The binder, a nanobody, covered a patch of helices and loops on a eukaryotic serine/threonine-protein phosphatase. This surface combined nonpolar and aromatic side chains with acidic and basic ones. All structures and effects described here came from a structure prediction model, and real binding may differ.

Target sequence: MAPLDLDKYVEIARLCKYLPENDLKRLCDYVCDLLLEESNVQPVSTPVTVCGDIHGQFYDLCELFRTGGQVPDTNYIFMGDFVDRGYYSLETFTYLLALKAKWPDRITLLRGNHESRQITQVYGFYDECQTKYGNANAWRYCTKVFDMLTVAALIDEQILCVHGGLSPDIKTLDQIRTIERNQEIPHKGAFCDLVWSDPEDVDTWAISPRGAGWLFGAKVTNEVKLRTKFALALFCLDSHFPSLAVAGLISIQNII

Starting nanobody: EVQLVESGGGTVQPGGSLRLSCEVSGTDFNMDSHGWDRQAPGKQRELVATIGIFGDTEYADSVKGRFAISRDKDKNTVYLEMNNLKPEDTAVYYCDVNDYDRRRLRFKKSWGQGTQVTVSS

Residues were numbered sequentially along each chain, without an antibody numbering scheme. The nanobody's CDR1 lay against target Arg85, Val122, Tyr123 and Pro209, its CDR2 around Trp196, and its CDR3 along Asp198 to Glu200. All three loops met target Arg210. Each mutant was built from, and compared with, the incumbent, the best design up to that point.

## Mutant 1: K108R

K108R replaced a CDR3 lysine that had no persistent contact with the target. Predicted affinity was essentially unchanged, and the starting design remained the incumbent. Arg108 found no steady partner either, so exchanging one positive side chain for another probably mattered little here.

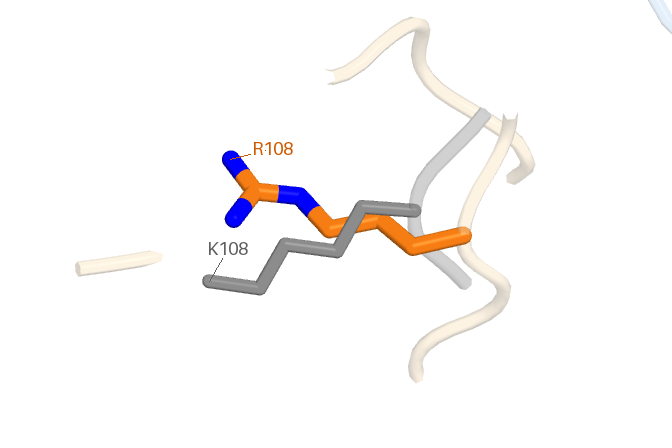
K108R, with no target residue near enough to draw; close-ups show the old side chain in gray, the new one in orange and target residues in blue. Dashes in these pictures mark polar contacts in a single prediction; the discussion ignores those that don't recur across predictions.

## Mutant 2: Y100F

In CDR3, Tyr100 rested against target Asp198 and Pro199 and hydrogen-bonded to the Pro199 backbone. Y100F removed its hydroxyl. Predicted affinity decreased. The mutant could not be placed reliably, but the loss of a hydrogen-bond donor beside this acidic loop was a plausible cause.

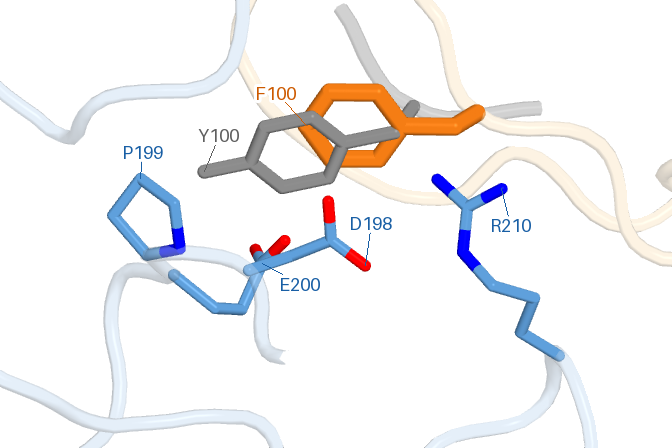
Y100F beside target Asp198, Pro199, Glu200 and Arg210.

## Mutant 3: N98R and Y100W

N98R changed a CDR3 residue that touched target Pro209, while Y100W replaced the tyrosine at Asp198 and Pro199. The pair was expected to hurt badly. No dependable pose emerged. Two larger side chains may have crowded the interface, though neither could be blamed individually.

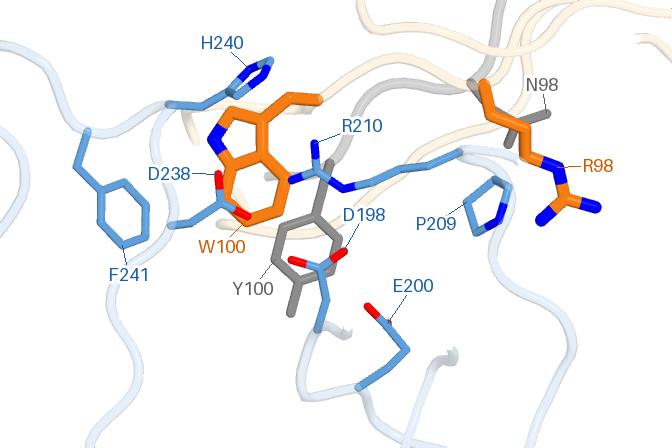
N98R and Y100W near target Asp198, Glu200, Pro209 and Arg210.

## Mutant 4: I53L and Y100R

Ile53 of CDR2 contacted target Trp196, Arg210 and Ala212, with a backbone-to-backbone hydrogen bond to Arg210. I53L was combined with Y100R, at the tyrosine bonded to target Pro199. Predicted affinity increased, and both substitutions entered the incumbent.

Leu53 kept those contacts except Ala212. Arg100 preserved the Pro199 hydrogen bond and added salt bridges to Asp198 and Glu200, despite lying near the positive Arg210. Charge pairing was the likeliest explanation, although neither substitution was tested alone.

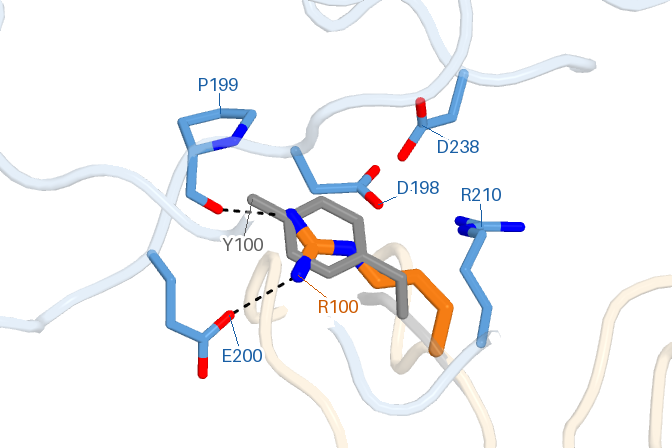
Y100R with target Asp198, Pro199, Glu200, Arg210 and Asp238.

## Mutant 5: S33T

Ser33 of CDR1 hydrogen-bonded to the backbone of target Pro209 and lay against Arg210. S33T, which added a methyl group, was expected to hurt. Thr33 bonded to the backbones of both residues, but binder Met31 lost its backbone hydrogen bond to Arg210. The branched side chain may have nudged CDR1 out of position.

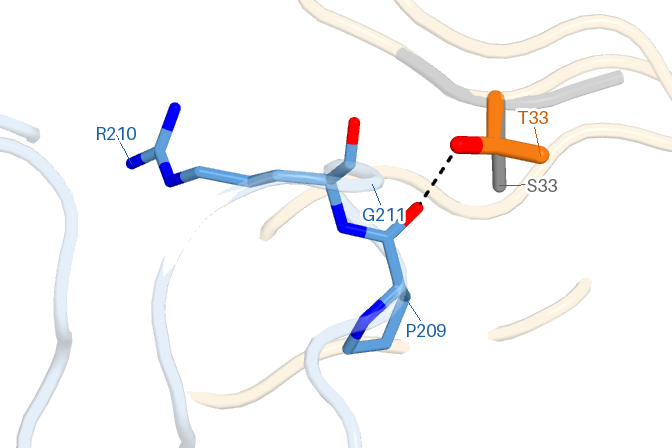
S33T next to target Pro209, Arg210 and Gly211.

## Mutant 6: R106A

R106A shortened a CDR3 arginine that only grazed target Glu200. The model predicted a decrease in affinity. Ala106 remained just as peripheral, and the bond from binder Met31 to target Arg210 disappeared. Local contacts did not explain the result, though weaker long-range attraction to the acidic loop was possible.

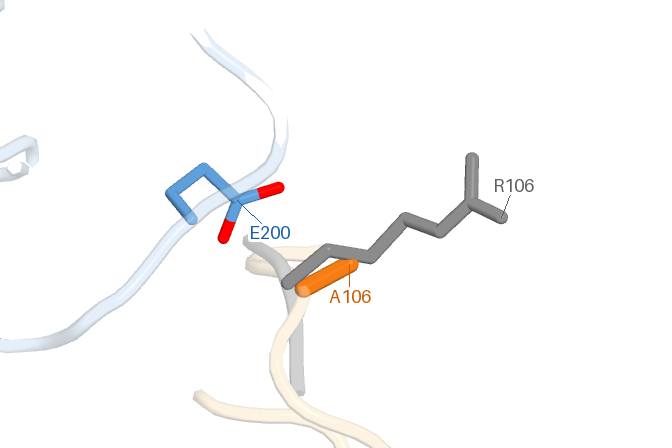
R106A near target Glu200.

## Mutant 7: M31D

Met31 of CDR1 nestled among target His114, Ile119, Tyr123 and Trp196, its backbone bonded to Tyr123 and Arg210. With M31D, predicted affinity decreased sharply. The model gave no trustworthy pose. A short carboxylate presumably could neither fill this largely nonpolar site nor make up for the cost of shedding water.

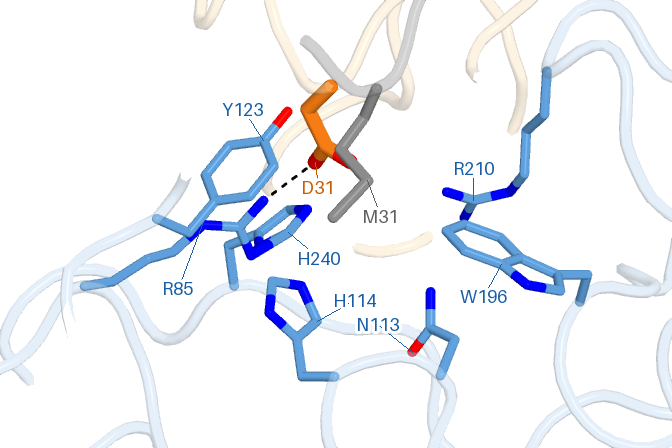
M31D among target Arg85, His114, Tyr123, Trp196 and Arg210.

## Mutant 8: F54D

F54D replaced the CDR2 ring that sat against target Gln118, His187, Trp196 and Ala212. It was expected to hurt severely. The binder's placement became uncertain, probably because aspartate removed a broad packing surface and put a charge beside Trp196.

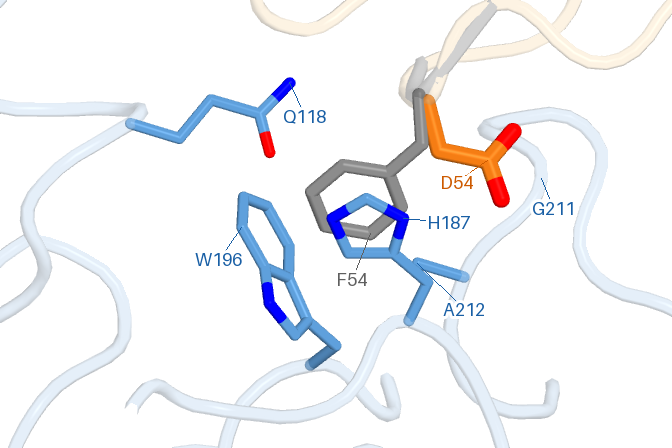
F54D, overlaid on the earlier design's pose, with target Gln118, His187, Trp196 and Ala212.

## Mutant 9: S33T and R100K

S33T, at the serine bonded to target Pro209, was paired with R100K, at the arginine engaging Asp198, Pro199 and Glu200. Together they decreased predicted affinity.

Lys100 kept the Asp198 salt bridge but lost Pro199 and Glu200, consistent with lysine having fewer hydrogen-bonding groups. Thr33 reached the backbone of target Pro209 through Gly211, while binder Met31 and Phe107 lost backbone bonds to Arg210 and Glu200, respectively. Because S33T was already unfavorable alone, lysine's share was unclear.

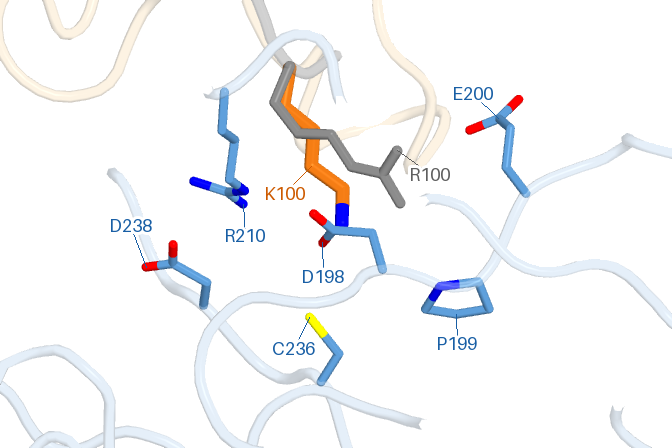
R100K facing target Asp198, Pro199, Glu200 and Arg210.

## Mutant 10: R100V and L105H

R100V removed the salt-bridging arginine, and L105H changed a CDR3 leucine that only brushed target Pro199, Glu200 and Cys236. A large decrease in predicted affinity followed, with no reliable pose. Valine could supply neither the charge nor the side-chain hydrogen bonds, a likely cause, although His105 may have contributed.

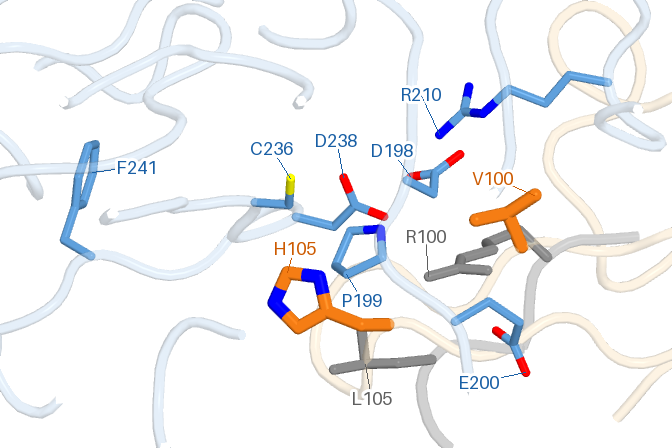
R100V and L105H near target Asp198, Pro199, Glu200 and Cys236.

## Mutant 11: N30W

Asn30 of CDR1 touched target Val122 and Tyr123, with a backbone hydrogen bond to the latter. N30W was expected to help and was carried forward. Trp30 kept the same partners, and its large ring probably covered their nonpolar surfaces more fully. Elsewhere, binder Lys73 gained contact with target Val122, and binder Arg102 with Phe241.

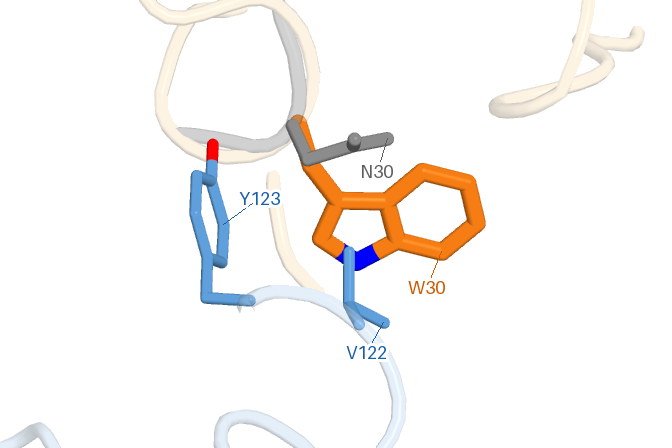
N30W against target Val122 and Tyr123.

## Mutant 12: S33L and R106Y

S33L replaced the serine bonded to target Pro209, and R106Y the arginine at the fringe of Glu200. Predicted affinity decreased. Leu33 touched Pro209 without a hydrogen bond, Tyr106 stayed marginal, and binder Met31 and Leu53 both lost their backbone bonds to target Arg210. Crowding at position 33 would fit the threonine result, but removing Arg106 had also been unfavorable alone.

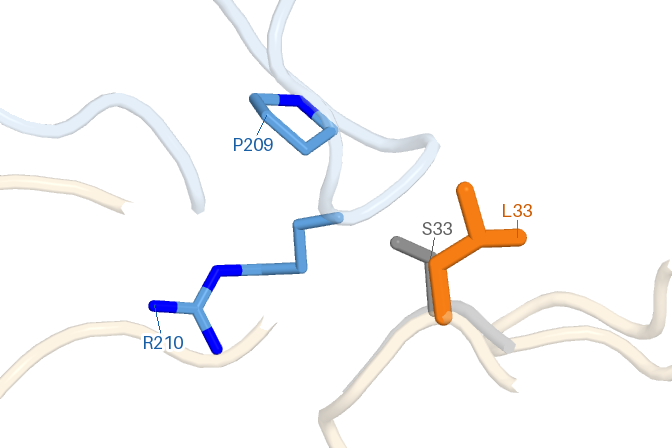
S33L beside target Pro209 and Arg210.

## Mutant 13: N98H

N98H put an imidazole ring where asparagine had touched target Pro209. It was expected to make little difference, and the incumbent stayed. His98 made the same contact, suggesting room for a modest change. Binder Arg102 lost contact with target His240 and Phe241 at no evident cost.

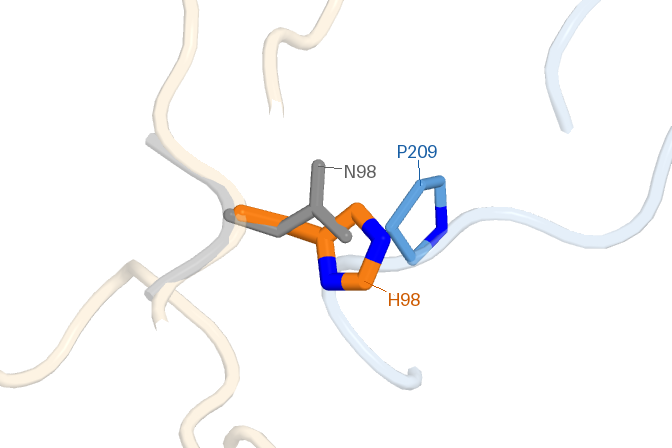
N98H next to target Pro209.

## Mutant 14: W30F

W30F reduced the ring lying on target Val122 and Tyr123. Predicted affinity held about level, so Trp30 was retained. Phe30 kept both contacts and added Ile119, but lacked the backbone bond to Tyr123. Either aromatic ring seemed able to cover this patch.

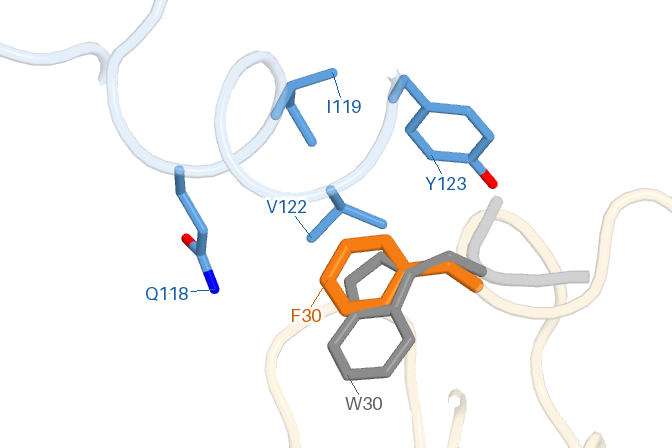
W30F with target Gln118, Ile119, Val122 and Tyr123.

## Mutant 15: F107H

Phe107 of CDR3 lay against target Asp198, Pro209, Arg210 and Leu215, its backbone bonded to Glu200. F107H was expected to hurt greatly. His107 kept Pro209 and Glu200 and gained a hydrogen bond to Asp198, but lost Arg210 and Leu215. Binder Met31 also lost its Arg210 bond. The new polar interaction apparently could not replace the nonpolar packing.

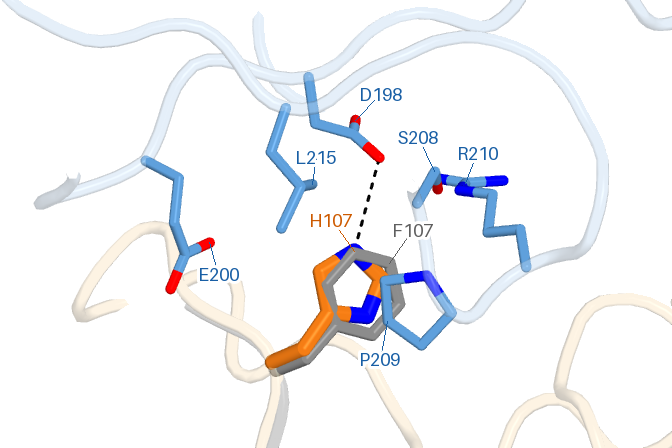
F107H among target Asp198, Glu200, Pro209, Arg210 and Leu215.

## Mutant 16: G52Y

Gly52 of CDR2 made only glancing contact with target Arg210. G52Y increased predicted affinity and joined the incumbent. Tyr52 packed against Arg210 and Gly211, probably filling space that glycine had left empty. Aromatic rings often pair well with arginine side chains.

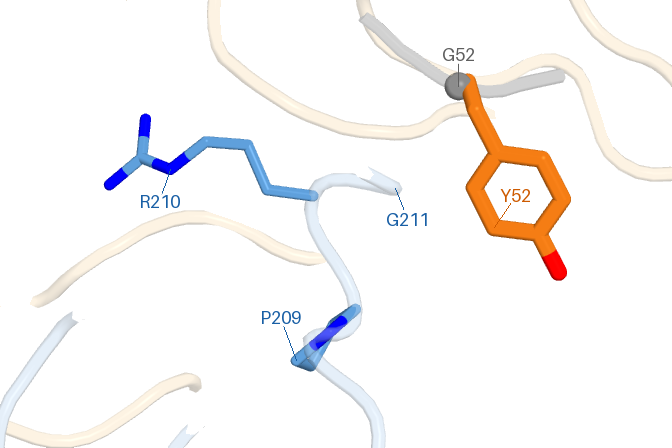
G52Y beside target Pro209, Arg210 and Gly211.

## The resulting design

The best design carried N30W, G52Y, I53L and Y100R. Its predicted affinity was far higher than at the start, although confidence in the modelled interface was only moderate.

Final nanobody: EVQLVESGGGTVQPGGSLRLSCEVSGTDFWMDSHGWDRQAPGKQRELVATIYLFGDTEYADSVKGRFAISRDKDKNTVYLEMNNLKPEDTAVYYCDVNDRDRRRLRFKKSWGQGTQVTVSS

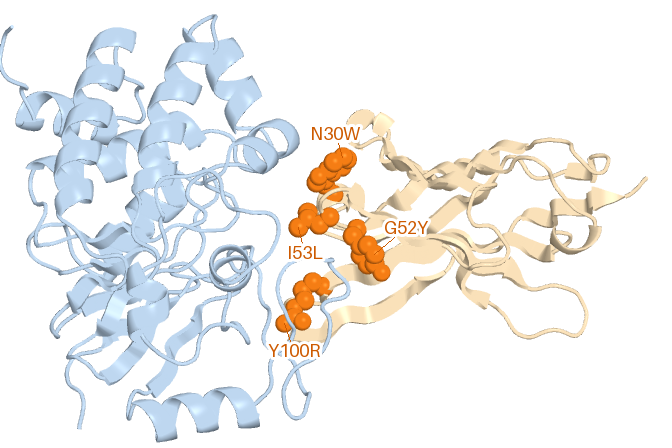
The whole final complex, with the target pale blue, the binder pale orange and side chains that differ from the start as orange spheres.

## What the target asked of a binder

The predictions favored nonpolar packing at three binder positions: Met31 by target Tyr123 and Trp196, Phe54 by His187 and Trp196, and Phe107 by Pro209 and Leu215. They also favored aromatic rings at position 30, over Val122 and Tyr123, and at position 52, against Arg210.

At position 100, facing target Asp198 to Glu200, they favored a long hydrogen-bond donor, with arginine (introduced alongside Leu53) making the fullest contacts. Position 33 did best as a small serine, and Arg106 was worth keeping despite its slight contact. Binder Asp28 formed a salt bridge with target Arg85 but was never varied.

The changes to avoid were aspartate at 31 or 54, histidine at 107, extra bulk at 33 and nonpolar residues at 100. Loss of the backbone bond between binder Met31 and target Arg210 repeatedly accompanied lower predicted affinity, even when a new hydrogen bond appeared elsewhere.